A minibinder against a bacterial cupin domain

The binder covers a surface of a bacterial cupin domain-containing protein where a loop rich in proline and histidine runs beside strands bearing arginines and a glutamate. The site offers rings to pack against, backbone groups to hydrogen-bond with, and charges of both signs. All structures and outcomes described here come from modelling, and none from experiment.

Target sequence: MIIKGGELPASGGRKPYPIEGRQVPIQHFVVRVTTPDNPFPPHKHEQGELWYIIEGQAIVTLDGQDHLVEAGDLIVLEPWVEHGLRAEGQVTWICMG

Starting binder, 74 residues: GGLSARERFEEFARRARRYARSPEDIFELALRYFRRDRSFRENIERIAKAIVYYARRGLIEELEDQLRSMLGLD

Here is the predicted structure of the unmutated complex.
């Protein structure tokens, strides 16, 4: 199966890829565009995640510590690690888990 | 059994869009669907702040994205 990203709806900087019910090792795959107007404040949950930076730069907070990340970086989020993302410009990134 | 957390989120979002008239209404609905979920309790202040900020501005899709992220239901 191939999902064509150009045919998917995007709203509020969120483009979810419809993988629900597929027998793959993740439950969600979402492409996001974040600017200073729509940051993700630090939060935590049981679902582990991977974040991958496609383009731009972001500040990722991990358990209270800020890290500058850029295109090509992978952020590994194990269960209950507190995590957040903000940008001073525009960052395009993947959230999957 | 009962509904999964994802199914509960979809029902919560549908009811909030149809019936909620204020941030307080949305938060009351969130309590009804998620008060037993650890992810909700651990993030309750951020969830409340997001509801106030986005609902007052009519940014309902953005609110749902924030809530999905905070609850681990992306």
């Amino acid at each position: 199966m191939i999902i064509k990203g150009g045919e998917l709806p995007a709203s509020g900087g969120r483009k979810p890829y419809p993988i629900e019910g597929r027998q793959v090792p993740i439950q969600h795959f979402v492409v996001r565009v974040t600017t200073p107007d729509n940051p993700f404040p630090p939060h935590k949950h049981e679902q582990g995640e991977l974040w991958y930076i496609i383009e731009g730069q972001a500040i990722v907070t991990l358990d209270g510590q800020d890290h500058l990340v850029e295109a090509g970086d992978l952020i590994v989020l194990e269960p209950w690690v507190e995590h957040g993302l903000r940008a001073e410009g525009q960052v395009t990134w993947i959230c999957m888990g | 059994g009962g509904l999964s957390a994802r199914e509960r989120f979809e029902e919560f979002a549908r009811r909030a869009r149809r019936y909620a008239r204020s941030p307080e209404d949305i938060f009351e609905l969130a309590l009804r669907y998620f008060r037993r979920d650890r992810s909700f309790r651990e993030n309750i202040e951020r969830i409340a702040k997001a509801i106030v900020y986005y609902a007052r501005r009519g940014l309902i899709e953005e609110l749902e994205d924030q809530l999905r992220s905070m609850l681990g239901l992306d």

The binder's third helix meets target P42, H43, K44 and W80. Its fourth helix touches target S11, G12, R14, R32 and the loop from P39 to H45, and its terminal D74 reaches the strands. This design is the current lead at the outset. Each mutant is made from, and compared with, the current lead, and mutated positions always belong to the binder.

The first mutant changes Y to I at position 54, D to P at 65, R to M at 68 and L to F at 71. Binder D65 forms salt bridges with target R14 and R32, binder R68 lies near that same R14, and the other two only graze the target. The combination is predicted to be harmful, and no reliable pose emerges. Proline removes the charge and probably distorts the fourth helix, though its effect is not isolated.

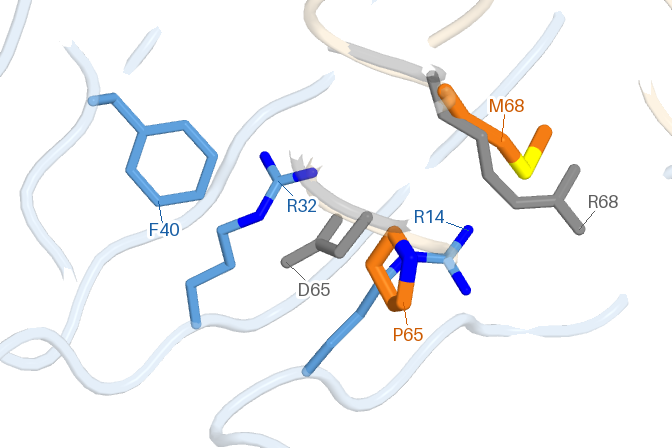
D to P at 65 and R to M at 68 are overlaid on the earlier pose near target R14, R32 and F40, with old side chains gray, new ones orange and target residues blue. Here and below, any dashes link polar atoms that lie close in one sampled model; the discussion ignores those that don't recur across predictions.

Next come D to N at position 37, a loop residue without stable target contact, and Q to N at 66, which hydrogen-bonds to the backbone of target P39 and rests on F40. The pair is predicted to be helpful and becomes the current lead. Binder N66 keeps the hydrogen bond, while binder Y54 and E61 gain bonds to the backbone of target P39 and G12, respectively. The shorter amide may let the helices settle closer.

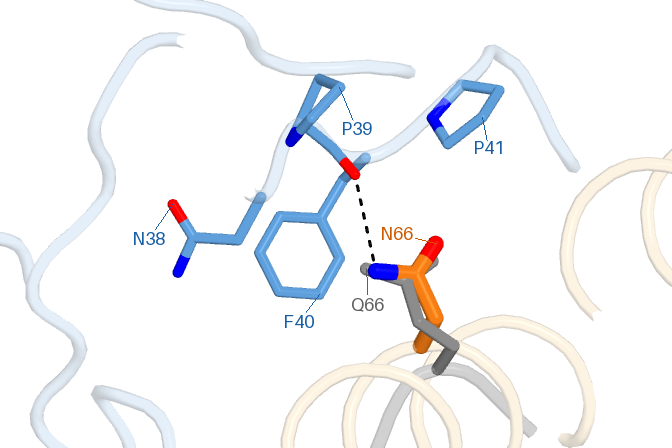
Q to N at 66 is shown beside target N38, P39, F40 and P41.

A third-helix mutant changes R to K at position 38, E to D at 42, N to H at 43 and Y to E at 54. In that order, the old residues lean on target W80, pair with K44, bond to the K44 backbone and bond to the P39 backbone. These mutations are predicted to be very harmful, leaving the binder's placement uncertain. Even substitutions that preserve charge alter reach, which may matter here.

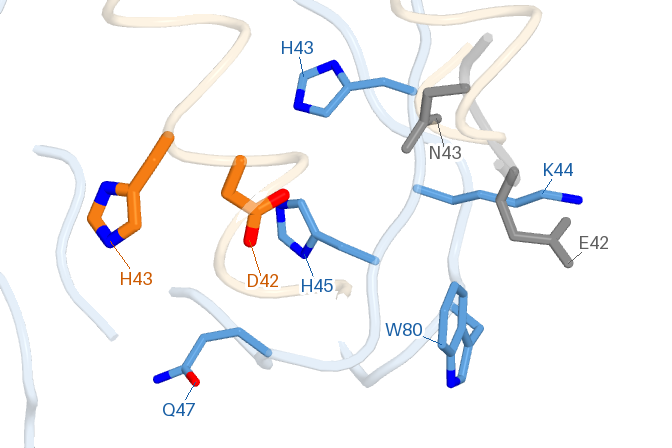
E to D at 42 and N to H at 43 are overlaid on the earlier pose near target H43, K44 and W80.

Another mutant combines R to V at position 46 with S to A at 69. The arginine bonds to the backbone of target P42, and the serine touches target F40 and bonds to H43 and H45. Together they are predicted to be harmful. Valine finds target P41, but alanine gives up the side-chain bond to H43, and binder Y54 and E61 lose their bonds to the target backbone. These losses may outweigh the new packing.

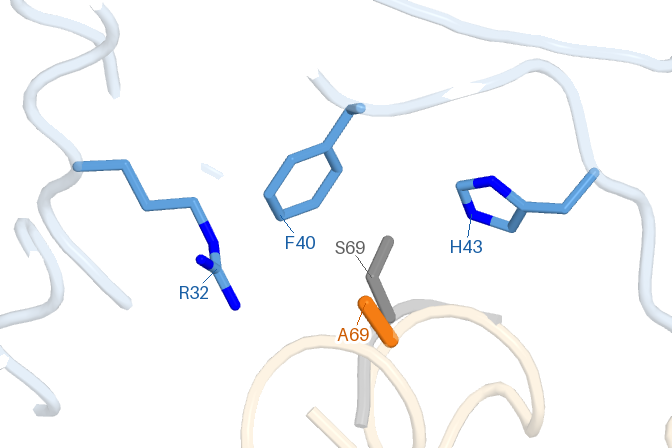
S to A at 69 is shown with target R32, F40 and H43.

R to M at position 38 and E to T at 61 replace an arginine lying against target W80 and a glutamate that meets target S11 and the G12 backbone. The result is predicted to be strongly harmful. Without a dependable pose, the damage cannot be traced to either contact.

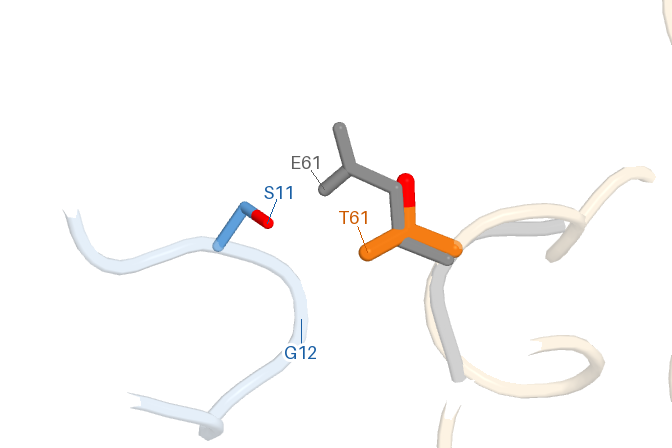
E to T at 61 is overlaid on the earlier pose beside target S11 and G12.

The next mutant carries A to V at position 50, L to K at 59, E to D at 61 and S to A at 69. The first two have no lasting target contact, while the glutamate meets target S11 and G12 and the serine meets F40, H43 and H45. This set is predicted to be helpful and is carried forward. Binder V50 and M70 now press on target P41, binder K59 pairs with target D37, and binder A69 bonds to both histidines through its backbone. Better coverage of the proline is a plausible gain, and the hydroxyl at 69 appears dispensable in this setting.

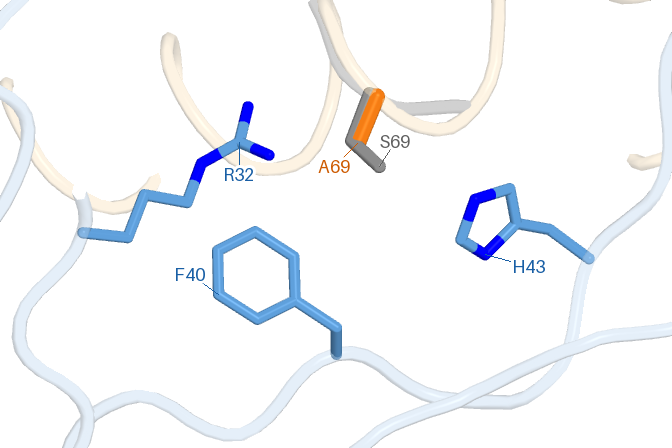
S to A at 69 appears against target R32, F40 and H43.

S to W at position 39 enlarges a third-helix residue that only brushes target K44, H45, E46 and W80. It is predicted to be harmful. The indole lies against target H43 and K44, but binder E42 loses its salt bridge to that lysine, suggesting that the bulk displaces a more useful interaction.

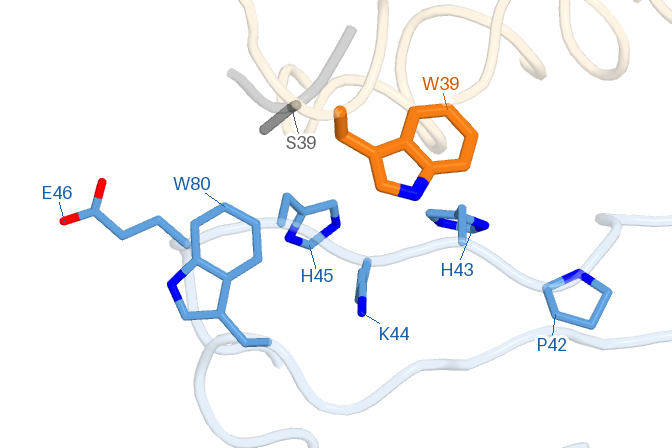
S to W at 39 is shown with target H43, K44 and W80.

R to V at position 46 returns, now with E to N at 62. The arginine bonds to the backbone of target P42, and the glutamate rests against target G12 and N38. Predicted to be helpful, this mutant becomes the current lead. Valine contacts target P41, asparagine bonds to the G12 backbone, and binder D61 gains a bond to target S11. Since the same valine appears in an earlier unfavorable mutant, either its surroundings matter or the asparagine supplies the gain.

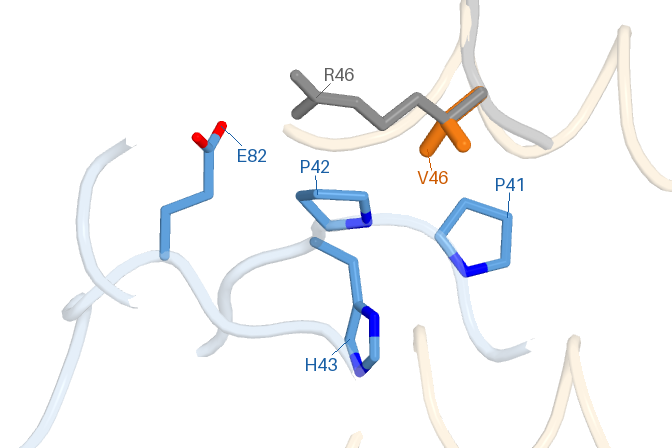
R to V at 46 is shown beside target P41, P42 and H43.

Y to E at position 53, Y to M at 54, R to L at 68 and M to H at 70 come together. The tyrosines skim target D37 and touch N38, respectively, the arginine lies along target R14, and the methionine covers P41 and H43. The set is predicted to be very harmful, with no trustworthy pose. A polar ring may be a poor substitute for flexible methionine, but any of these mutations could contribute.

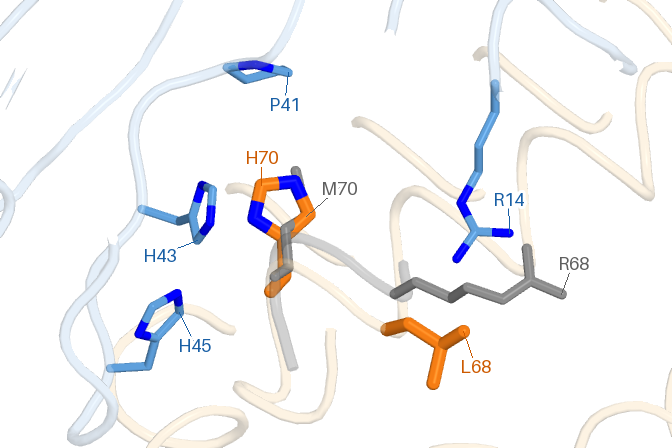
M to H at 70 and R to L at 68 are shown with target R14, P41, H43 and H45.

S to N at position 4 alters a loop residue off the interface, and V to S at 46 alters one that sits on target P41. This pair is predicted to be highly harmful. Binder N4 makes no stable contact, and binder S46 merely grazes target P42. Loss of nonpolar packing against P41 is the likeliest cause.

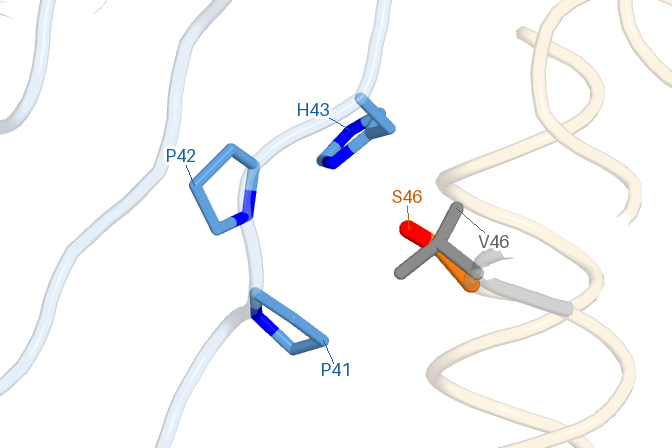
V to S at 46 is shown near target P41, P42 and H43.

D to S at position 65 and D to Q at 74 replace acids that both pair with target R32, the first also pairing with R14. The mutations are predicted to be very harmful. Serine hydrogen-bonds to target R32 and glutamine to target E49, but the salt bridges are gone. The arginines probably need an acidic partner nearby.

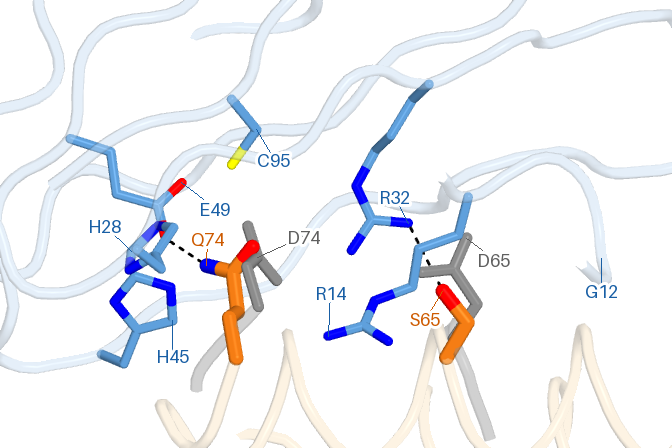
D to Q at 74 and D to S at 65 are shown among target R14, H28, R32 and E49.

N to I at position 43 replaces an amide that lies against target H43 and bonds to the K44 backbone. On its own, it is predicted to be severely harmful, and the binder can no longer be placed reliably. Isoleucine's branched side chain cannot hydrogen-bond, which suggests that the amide anchors the third helix.

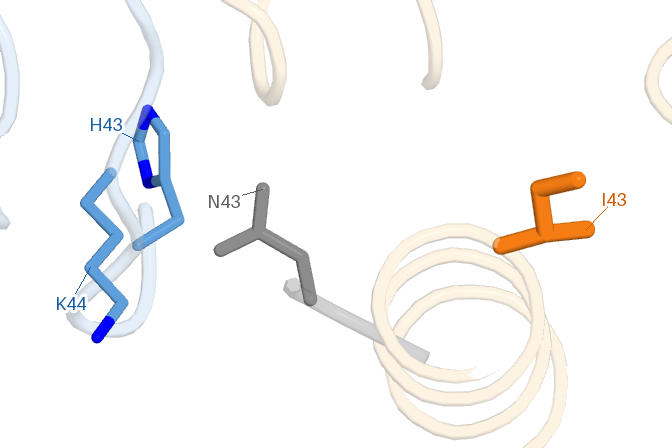
N to I at 43 is overlaid on the earlier pose beside target H43 and K44.

N to S at position 37 and I to R at 44 affect a loop residue and a third-helix residue, neither in regular contact with the target. They are predicted to be helpful, and both pass into the current lead. The new residues also stay off the interface, so contacts do not explain the gain.

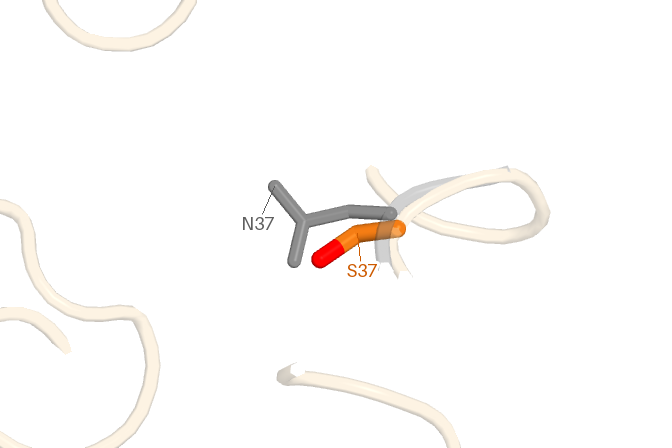
N to S at 37 is shown with no target residue near enough to draw.

R to H at position 6 accompanies N to F at 66. The first-helix arginine brushes target Q27 and H28, while the asparagine bonds to the backbone of target P39 and touches F40. The effect is predicted to be very harmful. Phenylalanine packs against target F40 and P41 but forfeits the hydrogen bond, and binder D65 and R68 lose packing. The ring may be too large to let the fourth helix seat properly.

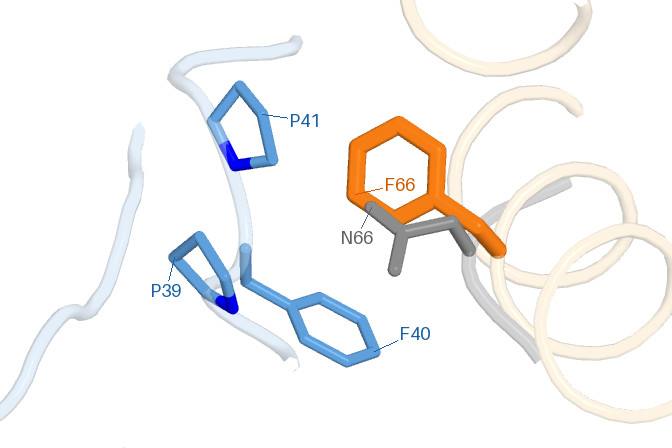
N to F at 66 is shown against target P39, F40 and P41.

D to N at position 74 neutralizes a side chain that touches target H28 and C95 and pairs with R32, but also lies near the acidic E49. The mutation is predicted to be helpful and is retained. Asparagine hydrogen-bonds to target H28, R32 and E49, keeping the packing and its own backbone bond to R14. An amide can both donate and accept hydrogen bonds, so it probably suits this mixed-charge pocket while relieving repulsion.

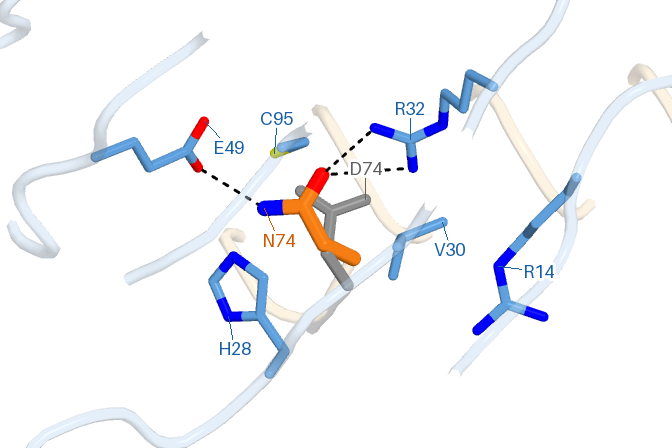
D to N at 74 is shown among target R14, H28, R32, E49 and C95.

L to A at position 73 trims a tail residue that scarcely reaches target H28. It is predicted to be strongly harmful. Alanine makes no stable contact, binder N74 loses its bond to target H28 and its contact with C95, and binder A69 loses its bond to target H43. A new salt bridge from binder R6 to target E20 does not compensate. Leucine may hold the tail in position.

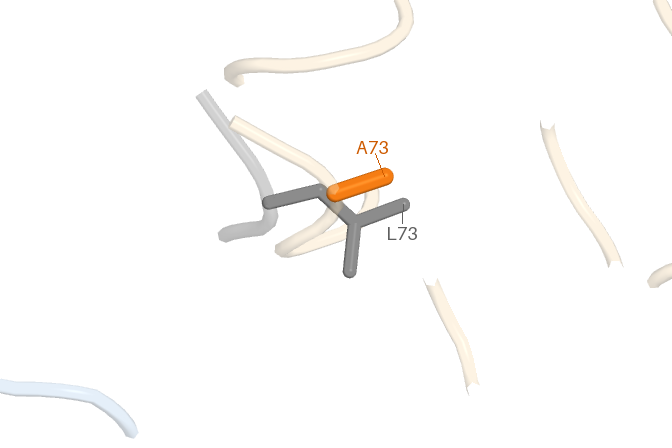
L to A at 73 is shown with no target residue within drawing range.

D to L at position 65 and N to Q at 66 replace the partner of target R14 and R32 and the amide bonded to target P39. This mutant is predicted to be very harmful. Leucine touches both arginines without balancing their charge. Glutamine keeps the backbone bond, but binder V50 and Y54 lose their hold on the target loop. Both lost charge and added length may contribute.

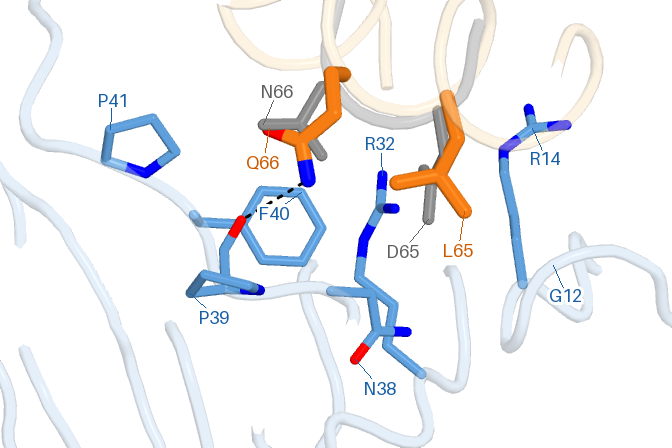
D to L at 65 and N to Q at 66 are shown with target R14, R32, P39 and F40.

N to I at position 43 and N to D at 74 remove one amide bonded to the backbone of target K44 and another bonded to target H28, R32 and E49. The pairing is predicted to be severely harmful and yields no reliable pose. The isoleucine could account for this, since it does the same alone.

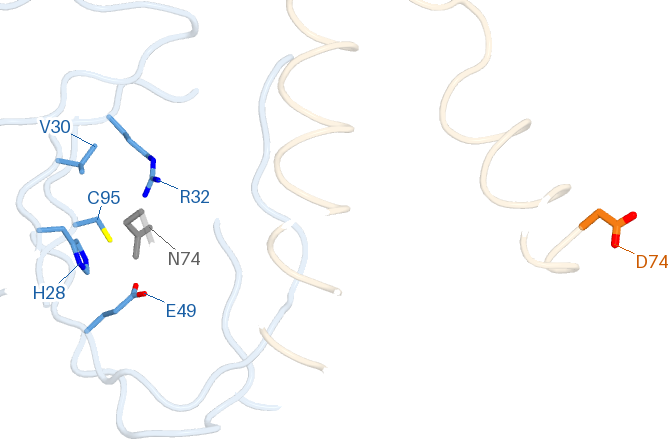
N to D at 74 is overlaid on the earlier pose near target H28, R32 and E49.

A further mutant changes A to L at position 5, K to L at 59, N to E at 62 and N to D at 74. The alanine is off the interface, the lysine by now only grazes target D37, and the asparagines bond to the target's G12 backbone and the pocket around E49, respectively. The combination is predicted to be harmful. The leucines add no contact, binder E62 touches target G12 without a hydrogen bond, and binder D74 regains its salt bridge but again faces target E49. Losing the amides is the likely cost.

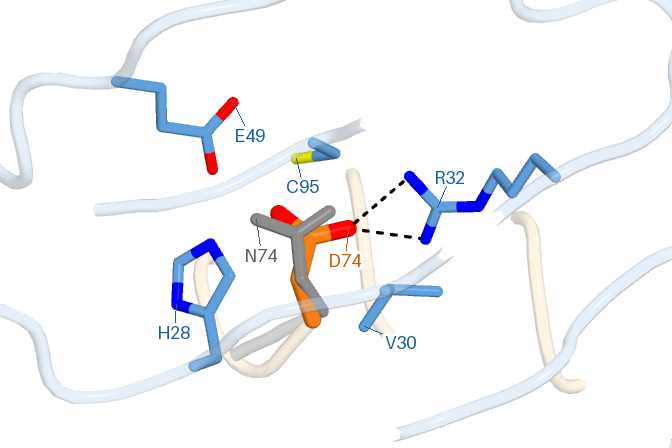
N to D at 74 is shown with target H28, R32, E49 and C95.

The best design is therefore the one formed by D to N at position 74. Its accumulated mutations are predicted to be very helpful relative to the start, and its interface is modelled with confidence.

Final binder: GGLSARERFEEFARRARRYARSPEDIFELALRYFRRSRSFRENREVIAKVIVYYARRGKIDNLEDNLRAMLGLN

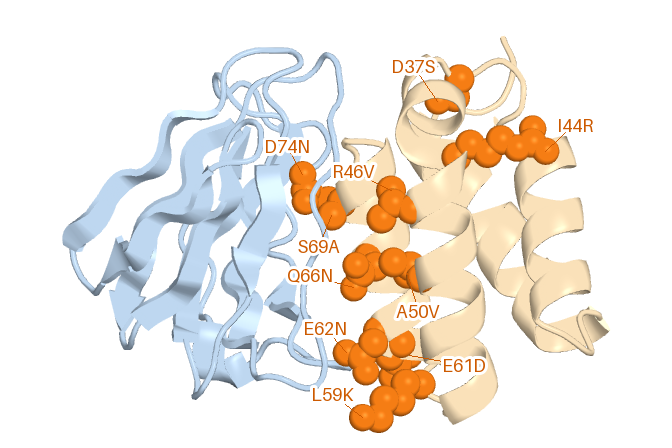
The final complex is shown with the target pale blue, the binder pale orange and side chains that differ from the start as orange spheres.

The predictions favor short amides on the binder: N43 and N74, each supported by a single mutation, and N62 and N66, which bond to the target backbone but enter alongside other changes. They favor an acid at 65 facing target R14 and R32, nonpolar side chains at 46, 50 and 70 around target P41, and a small residue at 69 against F40. Binder L73 appears worth keeping despite its slight contact, as, less certainly, do binder R38 and E42 beside target W80 and binder Y54 beside target N38. The predictions disfavor bulky aromatics at 39 and 66, serine at 46, isoleucine at 43, loss of the charge at 65, and an acid at 74 next to target E49.